# Designing a minibinder against the toxin CcdB

The target is the bacterial toxin CcdB: MAQFDIYKTDLELAPLLLEVQSNLLSGLDTKVVIPLIENKKSTPEQLARLHPIVNIEGTEYIIRTAELGAVPKSLLTNKVSNIEDQYRQKIIDALDFLILGF

The starting binder is: GMRKKFEGYVKAYYEILKKRSRGDLTAKDVRKAIKRTEDLMKAVKDDDDVSDDEKAYMRSTLESMLALMYAFLKAVEEEEDDN

A model of the two together, with the target as the first chain:
Amino acid sequence: MAQFDIYKTDLELAPLLLEVQSNLLSGLDTKVVIPLIENKKSTPEQLARLHPIVNIEGTEYIIRTAELGAVPKSLLTNKVSNIEDQYRQKIIDALDFLILGF
Amino acid sequence: GMRKKFEGYVKAYYEILKKRSRGDLTAKDVRKAIKRTEDLMKAVKDDDDVSDDEKAYMRSTLESMLALMYAFLKAVEEEEDDN
Repeated sequence: MAQFDIYKTDLELAPLLLEVQSNLLSGLDTKVVIPLIENKKSTPEQLARLHPIVNIEGTEYIIRTAELGAVPKSLLTNKVSNIEDQYRQKIIDALDFLILGF
Repeated sequence: GMRKKFEGYVKAYYEILKKRSRGDLTAKDVRKAIKRTEDLMKAVKDDDDVSDDEKAYMRSTLESMLALMYAFLKAVEEEEDDN
């Protein structure tokens, strides 16, 4: 598992999770993650600066940065993508805003 | 059920964030949110219907939200005291 990996999960509340934990901390039993939801026309837009929109294999998702949490790594078993190449800075900027912009 | 309670709180959490960004957040608002977060964490722990994995996710999210609420409380109280 690596930073910026996308995991598909069996969780009803968070079917897709983005791992944002630093690779330097990969030995920890928990990983900091952020839920993704599909960006549908009916999906409410909230705090747009915190919640970047990303395209993964043709589908738009909203990264809900404000809902980050540290989950057991046992929840992160089905990697389906890594989005670092296209979205690293956009995700880092959202995290910086959450931590430093309030 | 538990899922609906969690989703309802998430909506209230976003209202707190909006109030903070507008400069409208009061210490009373934050203390109320802290109490509600703590009550929900206890309810998740005691729930019999959702899976252990879903409980772990809910708990992890609520713990992060609680930490943010304490940071907001400190900031708001300092702003109210700086007259």

All structures and binding effects here are computed estimates that only experiments could confirm.

## Helices 1 and 3 across the target's face

Problem: What follows from the binder changes E7->I in helix 1 and S60->N in helix 3?

Solution: The candidate ranks lower than the starting design, which remains the current lead. I7 touches target L13 as E7 did. N60 keeps the hydrogen bond to target A70's backbone but packs against A70 instead of V71, while binder A56 leaves target P72. The larger asparagine may fit less comfortably here.

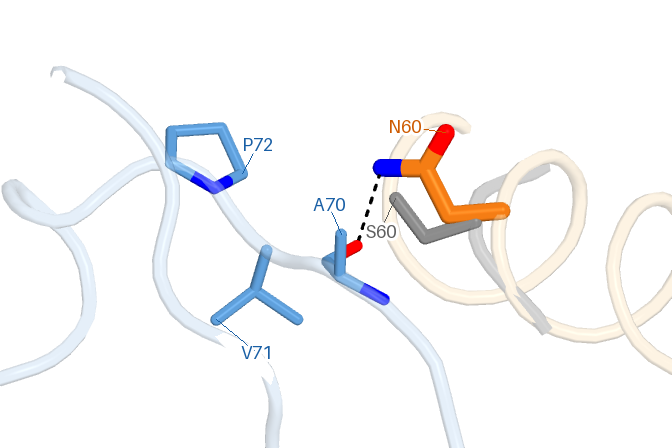
S60->N beside target A70, V71 and P72, with the old side chain gray, the new one orange and target residues blue. Dashes in these pictures mark polar contacts in a single prediction; the text follows the consensus of the predictions, so the two can differ.

Problem: How do E54->Y and S64->L in helix 3 fare?

Solution: They bring a large predicted loss, with no reliable binding arrangement. In the lead, E54 hydrogen-bonds to the backbone of target E12 and L13, and S64 to that of target L68. Tyrosine lacks the carboxylate and leucine the hydroxyl, so both anchors may be gone.

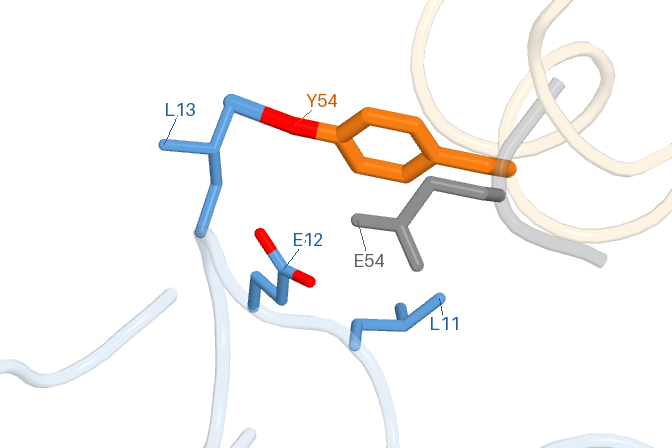
E54->Y beside target L11, E12 and L13.

Problem: What about E7->L and Y13->L in helix 1?

Solution: This candidate ranks far lower. L7 still meets target L13, but leucine at binder position 13 only grazes target A66, losing tyrosine's packing and backbone hydrogen bond. Gains elsewhere, including a bond from binder Y14 to target R64, apparently cannot compensate.

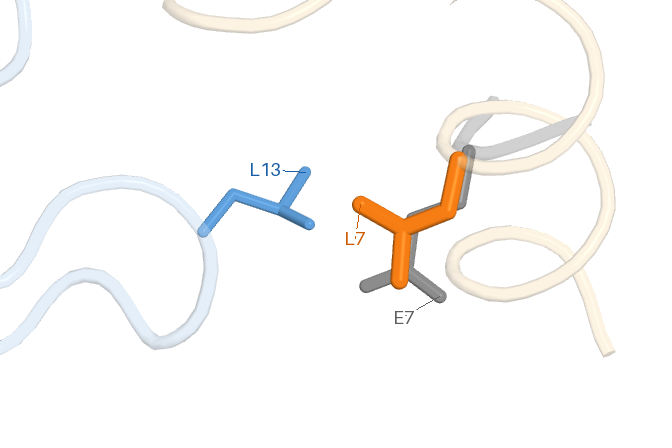
E7->L beside target L13.

Problem: Where do R3->Y and L17->Q leave helix 1?

Solution: The predicted loss is large, and the binder's placement becomes uncertain. R3 formed a salt bridge with target E12, while binder L17 lay against target L47 and F102. Polar glutamine may suit those greasy neighbors poorly, though the changes are not separated.

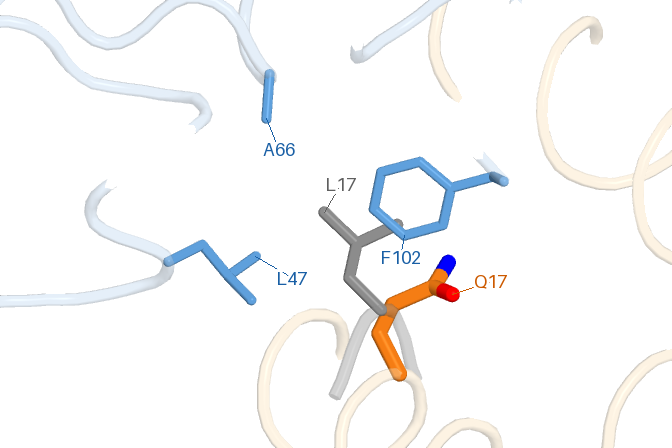
L17->Q, overlaid on the earlier pose, near target L47, A66 and F102.

Problem: What happens with V10->H, K18->W, Y57->W and S60->M, spread over both helices?

Solution: The candidate ranks far lower and has no dependable pose. V10 skimmed target R64 and E67, K18 met target L47, Y57 covered target L11, L13 and A14, and S60 bonded to target A70. Every replacement is bulkier, so crowding is plausible.

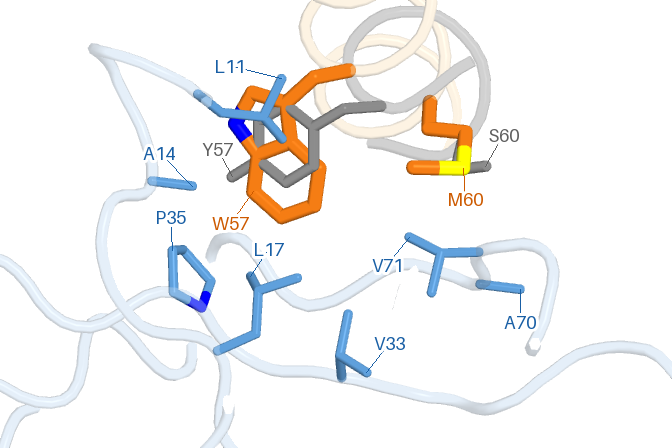
Y57->W and S60->M near target L11, A14, A70 and V71.

Problem: How does E7->K with Y13->F compare?

Solution: It ranks lower. K7 preserves contact with target L13. F13 still packs against target A66 but has no hydroxyl to bond to its backbone, and binder L17 loses target L47. An aromatic ring may supply only part of what tyrosine offers.

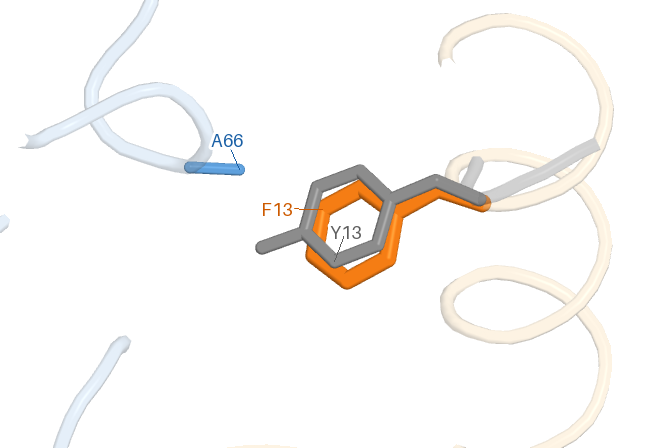
Y13->F beside target A66.

## The edges and middle of the interface

Problem: What do S21->N in helix 1 and L68->N in helix 3 do?

Solution: A large predicted loss follows. Position 21 trades a glancing contact with target F102 for one with F97, and binder position 68 still grazes target L98. Binder Y13 also loses target A66. Polar amides probably offer little to this hydrophobic patch.

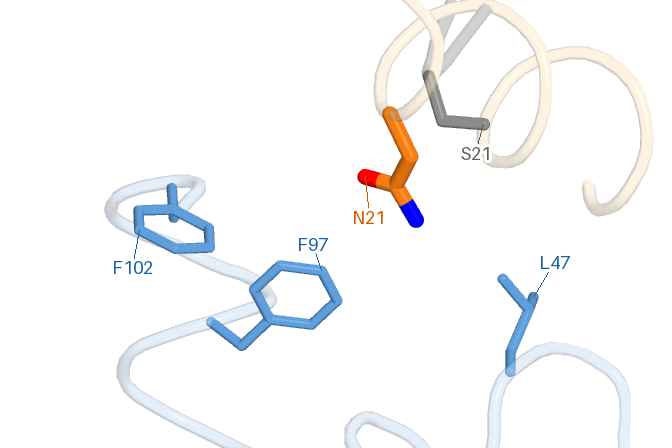
S21->N near target L47, F97 and F102.

Problem: How does the binder respond to R3->Y, S60->G, T61->I and F72->W?

Solution: The candidate ranks higher and becomes the current lead, carrying all four changes forward. Y3 replaces the salt bridge with packing against target E12 and keeps L13. I61 turns a faint contact with target L68 into hydrophobic packing. However, G60 gives up the bond to target A70, and W72 loses steady contact with target F102. Better packing may outweigh these losses, but no single change can be credited.

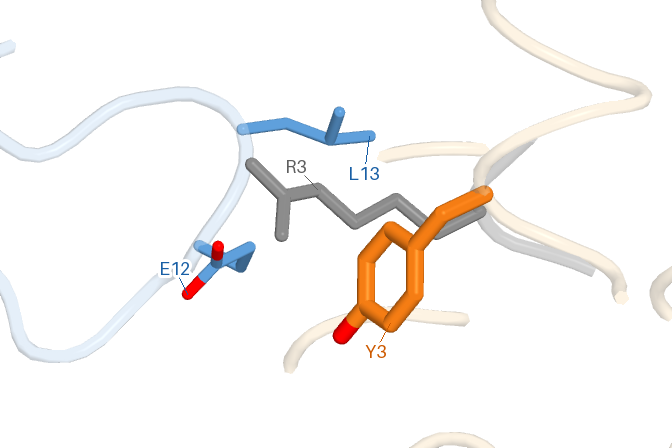
R3->Y beside target E12 and L13.

Problem: What comes of shortening two side chains, with I16->V and E54->D?

Solution: The result is a predicted loss. Binder position 16 has no steady target contact either way. D54 keeps the backbone bond to target E12 but loses the one to L13, suggesting that reach matters as well as charge.

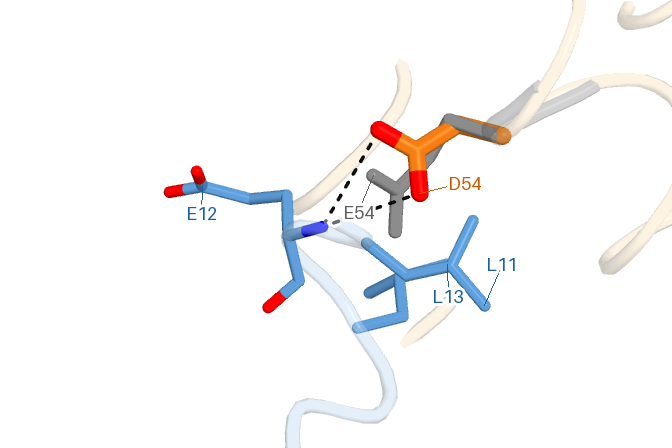
E54->D beside target L11, E12 and L13.

## Around target Q46 and F102

Problem: What is the effect of S21->M and R22->N, at the end of helix 1?

Solution: A predicted gain makes this the current lead, with both changes kept. Where serine met only target F102, the long, nonpolar M21 also reaches Q46, L47 and F97. N22 hydrogen-bonds to target Q46, whereas R22 had no lasting contact, and binder K18's backbone bonds there too. Both the packing and the polar contacts plausibly help.

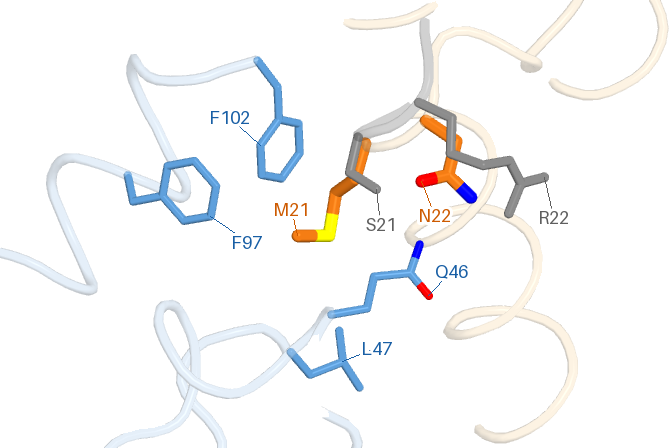
S21->M and R22->N beside target Q46, L47, F97 and F102.

Problem: What if R20->I is combined with N22->R?

Solution: The candidate ranks lower. I20 packs against target F102 but cannot repeat arginine's hydrogen bond to its backbone. Neither R22 nor the backbone of binder K18 holds target Q46. These missing bonds probably contribute to the drop.

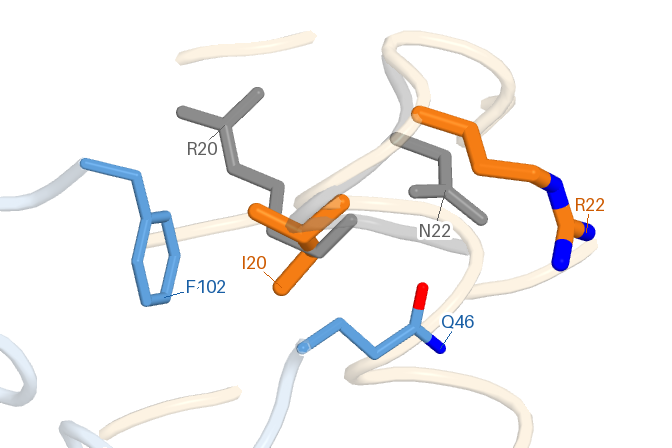
R20->I and N22->R beside target Q46 and F102.

Problem: How do E7->K in helix 1 and A71->K in helix 3 perform?

Solution: They rank higher, and both enter the current lead. Neither position had a steady target contact in the previous lead. K7 now packs against target L13, and K71 hydrogen-bonds to the backbone of target I99. Lysine offers both a long hydrocarbon stem and a hydrogen-bond donor, though each change's share is unknown.

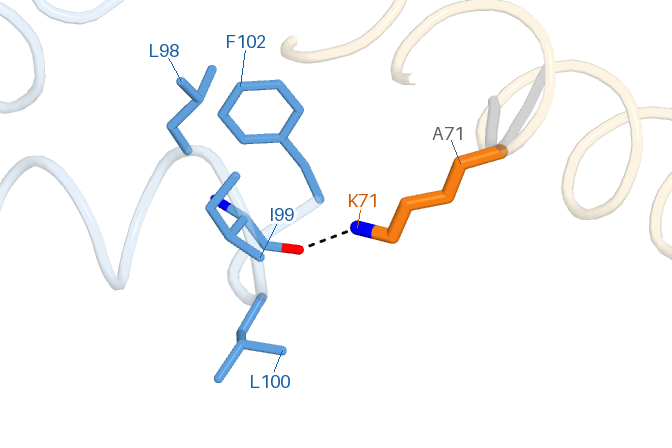
A71->K near target L98, I99, L100 and F102.

## Helix 3 and the target's L11–A14 loop

Problem: What results from G60->R and W72->Q in helix 3?

Solution: The predicted loss is large, with no trustworthy pose. G60 skimmed target G69 and A70, where arginine may lack room. W72 had come to rest against target F102, an aromatic pairing that glutamine cannot reproduce.

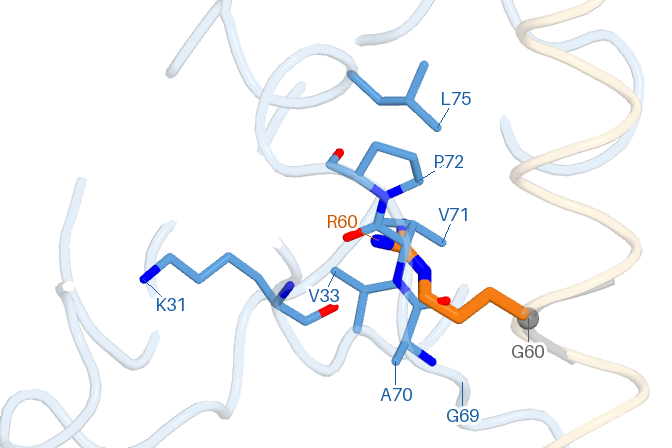
G60->R, overlaid on the earlier pose, near target G69, A70 and V71.

Problem: How does Y3->F in helix 1 work alongside M58->D in helix 3?

Solution: This candidate ranks far lower, and its position on the target is unresolved. Y3 and M58 both packed against target L13. Phenylalanine retains a ring, so placing aspartate's charge beside that leucine seems the likelier problem.

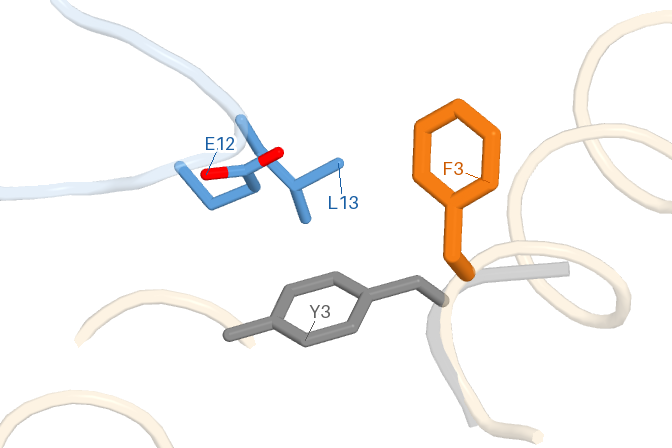
Y3->F, overlaid on the earlier pose, near target E12 and L13.

Problem: What about the subtler pair E54->Q and Y57->F?

Solution: They give a large predicted loss. Q54 retains only packing with target L11, losing both backbone bonds to the loop. F57 keeps tyrosine's contacts and adds target P35, while binder K18 and M21 lose target Q46. The missing carboxylate is a plausible cause, although Y57's hydroxyl may also matter.

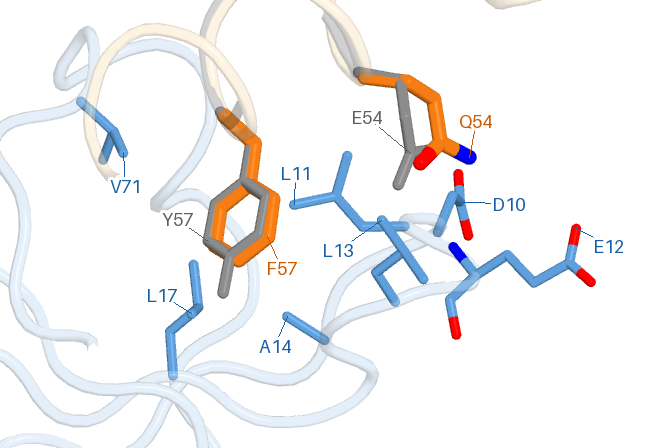
E54->Q and Y57->F beside target L11, E12, L13 and A14.

Problem: Where does a candidate with Y14->H and E54->R stand?

Solution: It ranks far lower, without a settled binding arrangement. Y14 packed among target L47, H51, R64, A66 and E67, bonding to R64 and E67. The smaller histidine may not span that site, and arginine at 54 is ill-suited to accepting backbone hydrogen bonds.

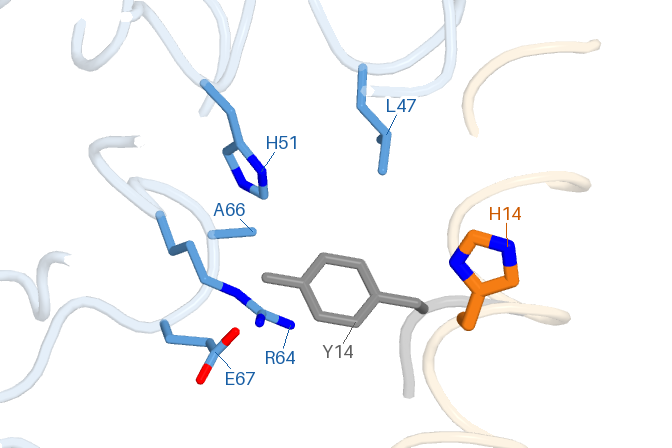
Y14->H, overlaid on the earlier pose, near target L47, H51, R64, A66 and E67.

Problem: What do F6->H in helix 1 and E54->L in helix 3 bring?

Solution: The candidate ranks lower. H6 still touches target L13. L54 packs against target L11 and L13 but makes no backbone bonds, and binder K7 and Y57 lose target L13. Hydrophobic contact seems an incomplete substitute for glutamate's bonds.

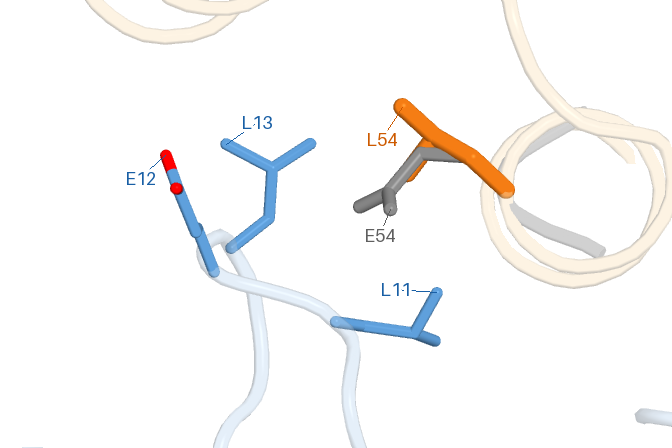
E54->L beside target L11, E12 and L13.

## The whole interface

The best design carries R3->Y, E7->K, S21->M, R22->N, S60->G, T61->I, A71->K and F72->W. It ranks far higher than the start, with a confidently predicted interface.

Its sequence is: GMYKKFKGYVKAYYEILKKRMNGDLTAKDVRKAIKRTEDLMKAVKDDDDVSDDEKAYMRGILESMLALMYKWLKAVEEEEDDN

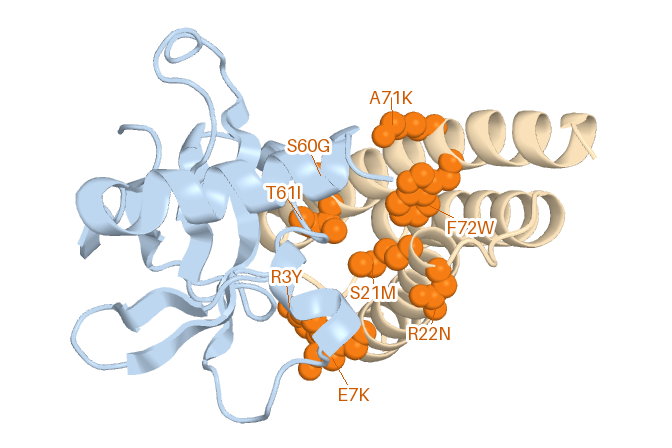
The final complex, with the target pale blue, the binder pale orange and side chains that differ from the start as orange spheres.

Because changes always came in groups, preferences at single positions remain inferences. At the target's L11–A14 loop, the predictions favor binder E54 bonding to the backbone, with Y3, F6, K7, Y57 and M58 packing around target L13. Every candidate replacing E54 ranks lower.

In the middle, they favor tyrosines at binder positions 13 and 14, combining packing with hydrogen bonds to target A66, R64 and E67. Binder S64 bonds to target L68's backbone, and position 60 appears best kept small.

Around target F97, L98 and F102, they favor hydrophobic side chains at binder positions 17, 21, 68 and 72. Polar anchors border this patch, with binder R20 bonding to target F102, N22 to Q46 and K71 to I99.

The changes to avoid, by these predictions, are those that remove backbone hydrogen bonds without compensation, crowd position 60, or swap hydrophobic packing for short polar or charged groups.